Mutating a minibinder against a Shouchella glyoxalase-domain protein

The target was the glyoxalase/fosfomycin resistance/dioxygenase domain-containing protein from Shouchella.

Target sequence: MTMQIIPVFKVTNLAKSKEFYTKRLGFAANDIAADCVAIQKKDAIFHLMERPGSQNAHCRLFVEDIGEFFTERETSLEEWKTLGKLWLSANGQLILAIKDTDGNTIELIEGNQQQLD

Starting binder sequence: SALRAARETLEALEEQGPDLSEEEVQEQLERVKEAADSVPHPEATARFKKRWEEARTGPTSRAGRFIALYAAGLRFQRELREIEAEQ

Here is the predicted structure of the unmutated complex.
């Protein structure tokens, strides 16, 4: 592996966002600077960077099984409404769009990008 | 009819689901499951029932089970819409 892409999600409250990604989405977190936290789940790495303003960053994460994305951590009933919208693409891929409190979105997509419509 | 009732339940879930509790969504999906035997497309019904059982017995997390059950409903709805469009 000679190259790596790390999306940067800007957030207004780093501690709150760190809790969202770790407790609700099961990411591991590593503080890398006073204003920046690396979050990781398997081979997916994102940086949360504390900055003012709202953001609409958008990334797609292809997974084998969206349901198994959450098996390591129980999500409460109230948090269902914050998981986002679940739908099927035209090619039948299951998609869950998860939006954080700053407007950043991760689309979890079952399958691979060759099937995406 | 059972087909119409099942389809209308799934359409309401797609439209109103974010406003419903997990228990309310579960209840609506169970109504679809109970009506599924009256749906006149045995292959679509069989696929729905298989996915339902896998969702009930596979995921260990509450969120994972809920996502899998909801996905089973969405897939059934899509198949029902395709059947109706072909008629």
């Amino acid at each position: 592996m000679t190259m790596q892409i790390i999306p940067v999600f800007k957030v207004t409250n780093l501690a709150k966002s760190k809790e969202f990604y770790t407790k609700r989405l099961g990411f591991a977190a590593n503080d890398i600077a006073a204003d920046c936290v690396a979050i990781q789940k398997k081979d997916a790495i994102f940086h949360l960077m504390e900055r003012p303003g709202s953001q609409n960053a958008h990334c797609r994460l292809f997974v084998e099984d969206i349901g198994e994305f959450f098996t390591e951590r129980e999500t409460s009933l109230e948090e269902w409404k914050t998981l986002g919208k679940l739908w099927l693409s035209a090619n039948g891929q299951l998609i869950l769009a998860i939006k954080d409190t700053d407007g950043n979105t991760i689309e979890l997509i079952e399958g691979n990008q060759q099937q995406l419509d | 009819s059972a087909l119409r009732a099942a389809r209308e339940t799934l359409e309401a879930l797609e439209e109103q689901g974010p406003d419903l509790s997990e228990e309310e969504v579960q209840e609506q999906l169970e109504r679809v499951k109970e009506a599924a035997d009256s749906v006149p497309h045995p292959e679509a019904t069989a696929r729905f029932k298989k996915r339902w059982e896998e969702a009930r017995t596979g995921p260990t997390s509450r969120a994972g089970r809920f996502i899998a059950l909801y996905a089973a409903g969405l897939r059934f709805q899509r198949e029902l819409r395709e059947i109706e469009a072909e008629q």

All structures and outcomes described here were predicted by a model, not measured in experiments.

1. Ala71Leu enlarged a residue on the binder's helix 4 that rested against target Leu94. The mutant was predicted to bind worse than the starting design, which remained the incumbent. No reliable binding pose emerged, so crowding by the leucine was only a possible explanation.

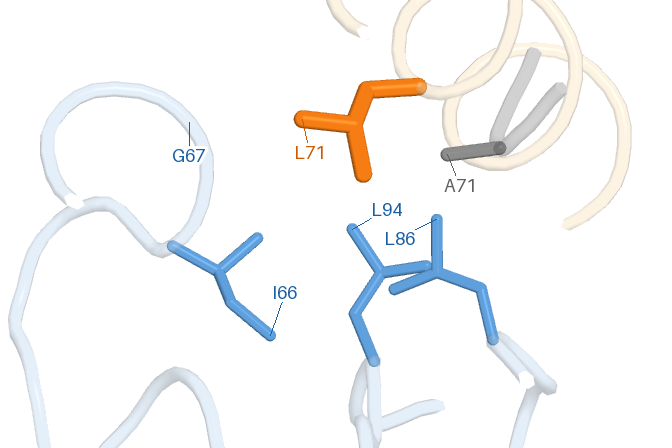
Ala71Leu, with the old side chain in gray, the new one in orange, and target Ile66, Gly67, Leu86 and Leu94 in blue. Dashes in these pictures mark polar contacts in a single prediction; a bond that most other predictions lack is treated as absent in the text.

2. Pro18Gln replaced a binder loop residue that grazed target Lys81. Predicted binding was essentially unchanged, and the proline stayed. The glutamine met target Trp80 and Lys85 and hydrogen-bonded to the target's Gly84 backbone, but binder Leu74 lost target Trp87, perhaps offsetting the gain.

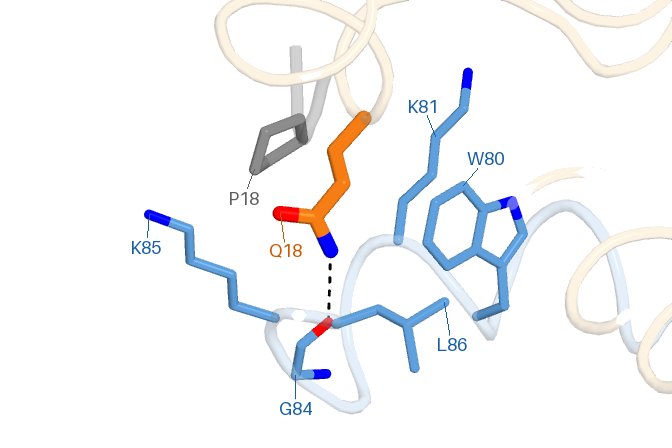
Pro18Gln near target Trp80, Lys81, Gly84 and Lys85.

3. The loop mutations Asp19Glu and Ser61Trp came with Ile67Ala on helix 4. Asp19 had brushed target Lys81, Ser61 had skimmed target Gly67, Phe70, Thr71 and Arg73, and Ile67 had nestled against target Ile66, Phe70 and Leu86. This mutant came out far behind in the prediction. It had no dependable pose; losing isoleucine's hydrophobic bulk or adding a large tryptophan could each have contributed.

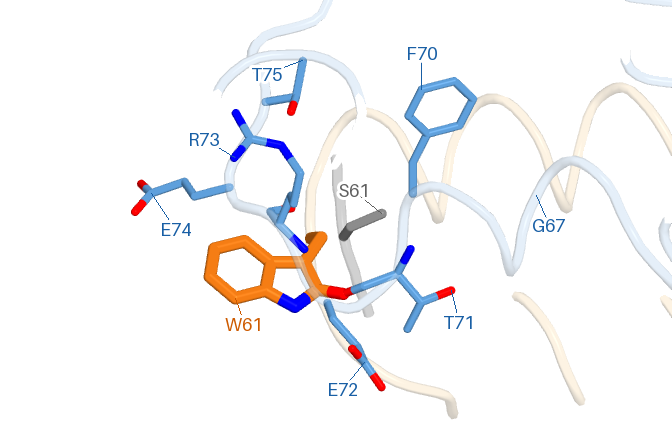
Ser61Trp near target Gly67, Phe70, Thr71 and Arg73.

4. Glu14Asn on helix 1 was combined with Gly64Ala and Phe66His on helix 4. Glu14 had no lasting target contact, Gly64 lightly touched target Gly67 and Phe70, and Phe66 lay against target Trp80. The mutant was a far better predicted binder and became the incumbent, carrying all three mutations forward. Ala64 settled on target Gly67 and His66 on target Leu77, while Asn14 remained unengaged. Binder Gln16 now lay against target Lys85 and Leu86, hydrogen-bonding to the latter's backbone, although binder Ala63 and Leu74 lost target Thr75 and Trp87, respectively. The new loop anchor and alanine's preference for helices may both have helped, but no single mutation could be credited.

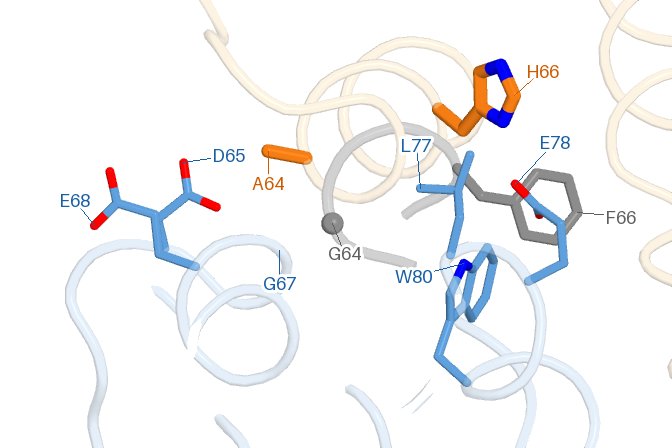
Gly64Ala and Phe66His with target Gly67, Leu77, Glu78 and Trp80.

5. Pro18Gln, Asp19Glu and Ala71Leu were made together. In the incumbent, Pro18 leaned on target Thr82, Asp19 had no steady partner, and Ala71 met target Leu94. The combination was predicted to diminish binding greatly. In a shifted pose, Gln18 took over the contacts with target Lys85 and Leu86 that binder Gln16 lost, and Leu71 reached target Ile66 and Leu86. New salt bridges, from binder Glu19 to target Lys85 and binder Arg75 to target Asp65, apparently could not make up for the rearrangement.

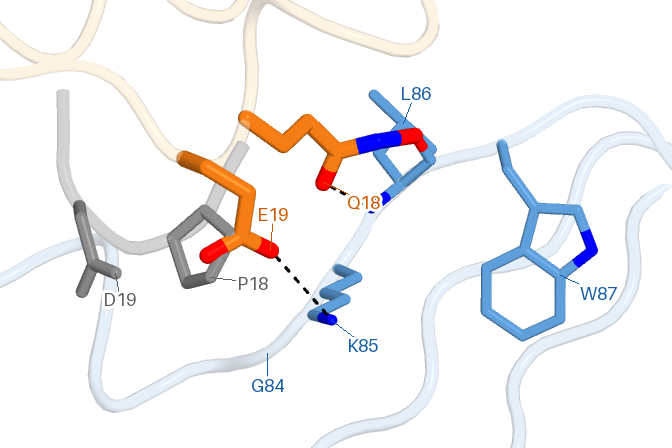
Pro18Gln and Asp19Glu beside target Lys85 and Leu86, with the old binder overlaid on the new pose.

6. Tyr70Glu, Leu74Phe and Arg75Lys altered helix 4. Tyr70 had contacted target Trp80, Leu74 had covered target Leu86 and Leu88, and Arg75 had lain along target Leu88 while hydrogen-bonding to the target's Gly92 backbone. The mutant was predicted to bind far worse. The binder moved and its Gln16 anchor let go. Phe74 spread over target Leu86, Trp87, Leu88 and Leu94, and Lys75 formed salt bridges with target Asp65 and Glu110, but Glu70 only grazed target Leu86. A carboxylate probably suited this hydrophobic patch poorly, though its effect was not isolated.

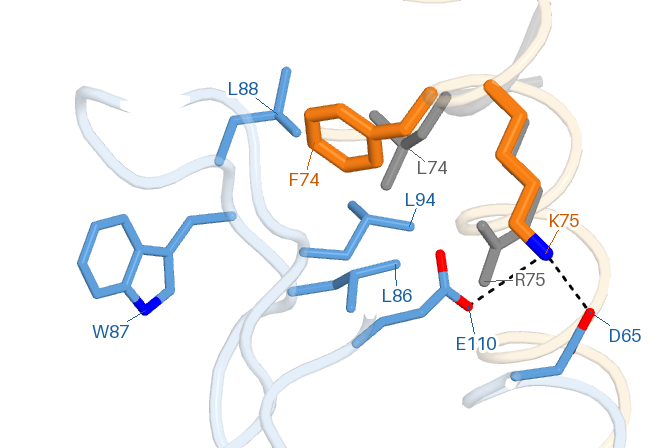
Leu74Phe and Arg75Lys among target Asp65, Trp87, Leu88, Leu94 and Glu110, with the old binder overlaid on the new pose.

7. Tyr70Val alone removed the ring that rested on target Trp80. The result was a much poorer predicted binder. Valine touched target Leu86 instead, and the binder's Gln16 anchor was lost, suggesting that hydrophobicity without tyrosine's reach was not enough.

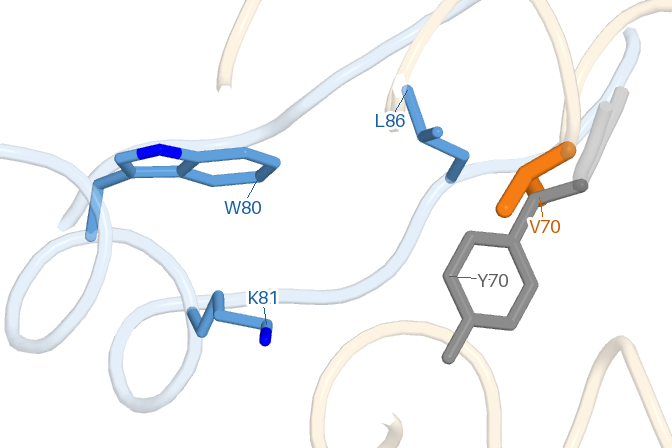
Tyr70Val with target Trp80, Lys81 and Leu86.

8. Pro18Gln was tried alone again, this time replacing a proline seated on target Thr82. It came out behind in the prediction. Glutamine made only glancing contact with target Lys81. The proline had been loosely engaged in the starting design, which may explain why the same mutation cost nothing there.

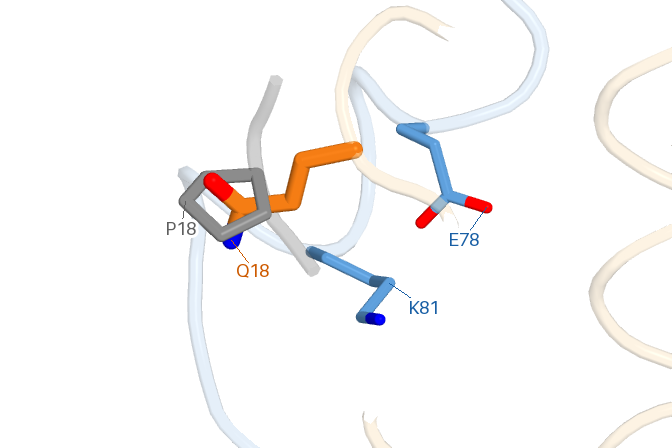
Pro18Gln near target Glu78 and Lys81, with the old binder overlaid on the new pose.

9. Ala64Ser added a hydroxyl to the helix 4 residue lying against target Gly67. The mutation was predicted to boost binding, and this mutant became the incumbent. Serine hydrogen-bonded to target Asp65 and Glu68, including the latter's backbone. A small hydrogen-bond donor likely suited this acidic spot by engaging groups that a methyl could not.

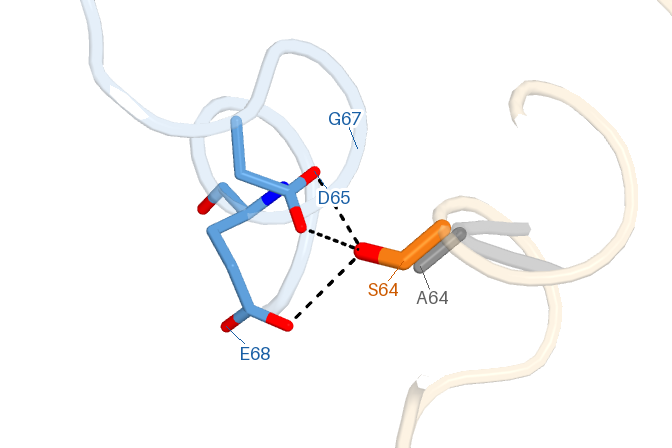
Ala64Ser with target Asp65, Gly67 and Glu68.

10. Gly17Thr and Val39Ile, both in loops, accompanied Ile67Phe. Gly17 had skimmed target Lys81, Val39 had no persistent target contact, and Ile67 sat among target Ile66, Trp80 and Leu86. The prediction put this mutant far behind. Without a trustworthy pose, contacts could not explain why.

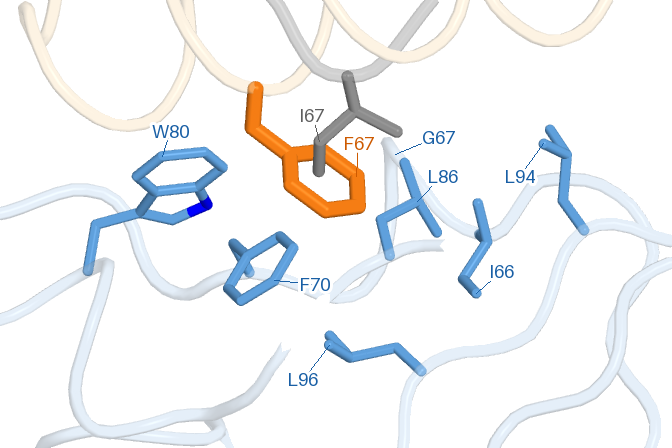
Ile67Phe with target Ile66, Phe70, Trp80 and Leu86.

11. Gln16Arg changed the loop anchor on target Lys85 and Leu86, while Ala68Leu and Ala71Leu enlarged helix 4 residues, the first unengaged and the second touching target Leu94. The mutant was predicted to bind worse. Leu68 found target Phe70 and Leu71 added target Ile66 and Leu86, but Arg16 had no steady partner. The pose shifted, separating binder Ser64 from target Asp65 and binder Val25 from target Lys81. The added hydrophobic contact seemingly did not repay these losses.

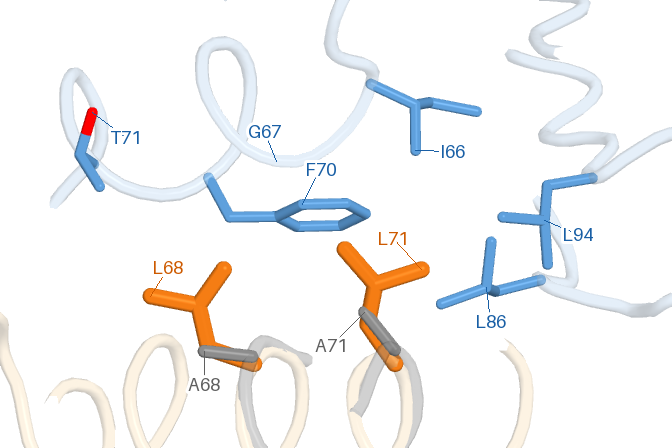
Ala71Leu and Ala68Leu near target Ile66, Phe70, Leu86 and Leu94, with the old binder overlaid on the new pose.

12. Gly17Thr, Pro18Gln and Ile67Phe came next. Both loop residues had brushed target Lys81, Pro18 also grazed target Thr82, and Ile67 fitted against target Ile66, Trp80 and Leu86. This was a far poorer predicted binder. Phe67 additionally reached target Gly67 and Leu96, but Thr17 held no contact and Gln18 made only faint ones. The binder shifted and lost its Gln16 anchor, possibly because of the altered loop, the larger ring or both.

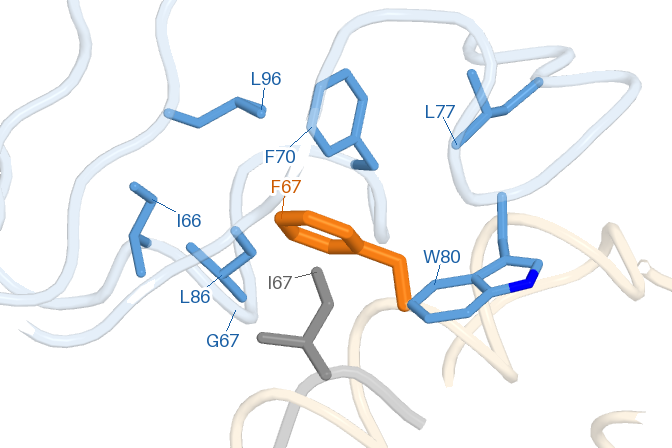
Ile67Phe among target Ile66, Gly67, Trp80, Leu86 and Leu96.

13. Gly17Thr by itself replaced the loop glycine that skimmed target Lys81. It was predicted to diminish binding sharply. Threonine found no stable partner, and the neighboring binder Gln16 lost target Lys85. Glycine permits backbone angles that are difficult for a beta-branched residue, and the loop may have needed that freedom.

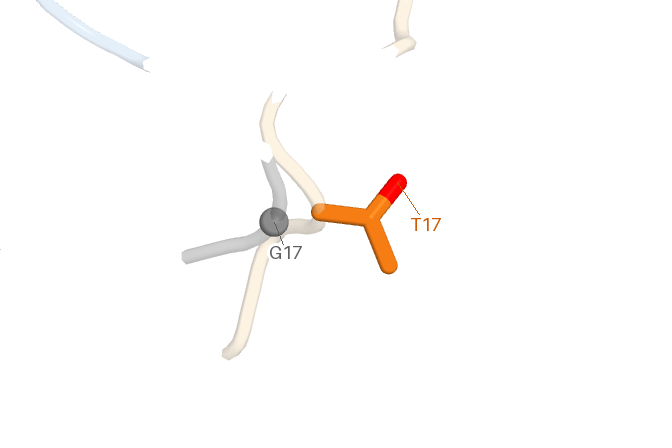
Gly17Thr, with no target residue near enough to be drawn.

14. Gly17Ile and Ile67Ala were joined by Arg78Thr on helix 4. Gly17 had bordered target Lys81, and Ile67 had met target Ile66, Trp80 and Leu86. Arg78 had lain on target Leu88 and hydrogen-bonded to the backbone of target Ser89 and Ala90. The mutant was predicted to bind much worse and yielded no reliable pose. A stiffer loop, less hydrophobic bulk and the loss of arginine's reach were all plausible causes.

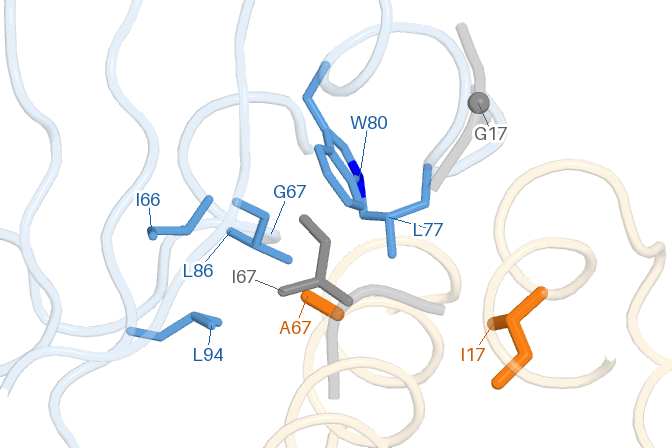
Ile67Ala and Gly17Ile with target Ile66, Trp80 and Leu86.

15. Asp19Glu lengthened a loop residue that had no consistent target contact. The mutant came out behind in the prediction. Glutamate was equally unengaged, so any effect was probably indirect. Binder Leu20 lost its backbone hydrogen bond to target Lys81, binder Gln16 lost target Lys85, and binder Tyr70 traded target Leu86 for Lys81.

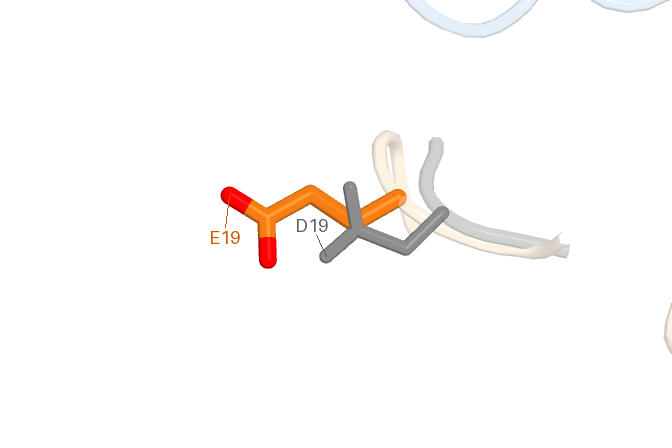
Asp19Glu, with no target residue within drawing range.

16. Ala63Tyr, His66Lys and Arg75Thr all fell on helix 4. Ala63 had grazed target Gly67 and Trp80, His66 by now rested on and hydrogen-bonded to target Glu78, and Arg75 held target Leu88 and the Gly92 backbone. Together they made a much poorer predicted binder. No credible pose emerged to distinguish crowding by tyrosine from the loss of hydrogen bonds.

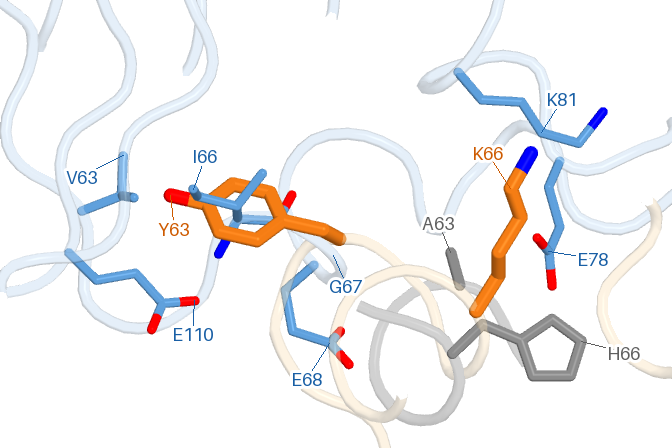
Ala63Tyr and His66Lys near target Gly67, Glu68 and Glu78, with the mutant overlaid on the earlier design's pose.

17. Ala71Leu was tested alone on the current incumbent, where the alanine still met target Leu94. It was predicted to bind worse. Leucine kept that contact and added target Ile66 and Leu86, but the pose moved and the binder's Gln16 anchor detached. In keeping with the other mutants carrying this leucine, the position seemed to have room only for a small residue.

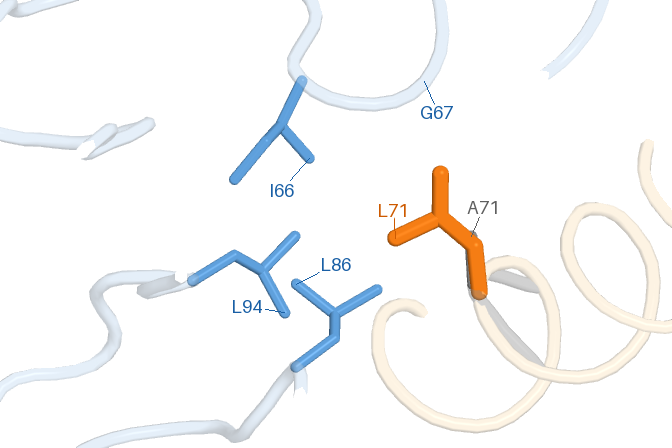
Ala71Leu with target Ile66, Leu86 and Leu94, the old binder overlaid on the new pose.

18. Ile67Phe alone replaced the isoleucine lodged against target Ile66, Trp80 and Leu86. The mutant fell far behind in the prediction. The ring kept those partners and added target Gly67, Phe70 and Leu96, yet binder Gln16 lost its hold on target Lys85 and Leu86. Extra bulk here appeared incompatible with the loop anchor.

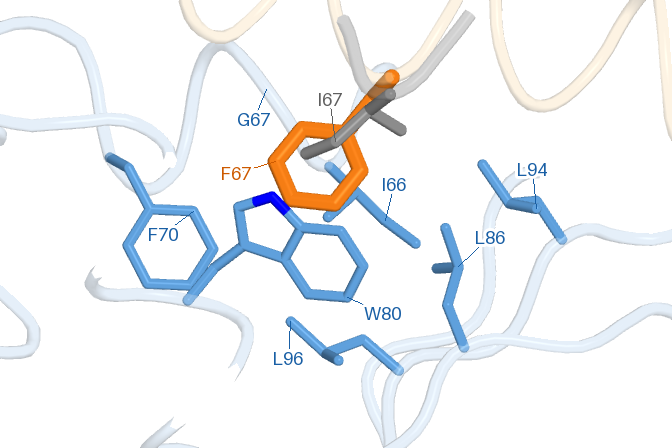
Ile67Phe surrounded by target Ile66, Gly67, Phe70, Trp80, Leu86 and Leu96.

The best design was mutant 9, which carried Glu14Asn, Gly64Ser and Phe66His relative to the starting design and was predicted to bind far better than it.

Final binder sequence: SALRAARETLEALNEQGPDLSEEEVQEQLERVKEAADSVPHPEATARFKKRWEEARTGPTSRASRHIALYAAGLRFQRELREIEAEQ

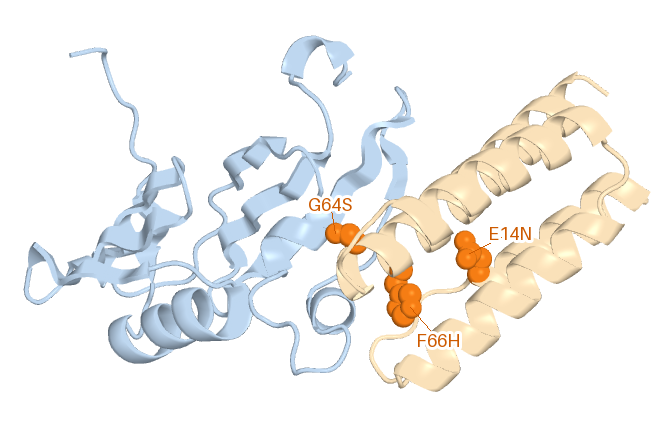
The final complex, with the target in pale blue, the binder in pale orange and the side chains that differ from the start as orange spheres.

The predictions favored an interface carried by the binder's helix 4, with closely fitted side chains at its center. These were a branched aliphatic Ile67 against target Ile66, Trp80 and Leu86, an aromatic Tyr70 on target Trp80 and Leu86, a small Ala71 on target Leu94, and Leu74 on target Leu86 and Leu88. Polar residues flanked them. At one end, binder Ser64 hydrogen-bonded to target Asp65 and Glu68, and binder His66 to target Glu78. At the other, binder Arg75 and Arg78 reached the backbone of target Gly92, Ser89 and Ala90. Binder positions 66, 74, 75 and 78 were never mutated alone, so their preferences were less certain.

The predictions also favored a binder loop that held Gln16 against target Lys85 and Leu86, with Gly17, Pro18 and Asp19 left intact. They disfavored larger residues at binder positions 67 and 71, a shorter one at 70 and a branched one at 17. Added contacts did not improve predicted binding when they came at the expense of the loop anchor.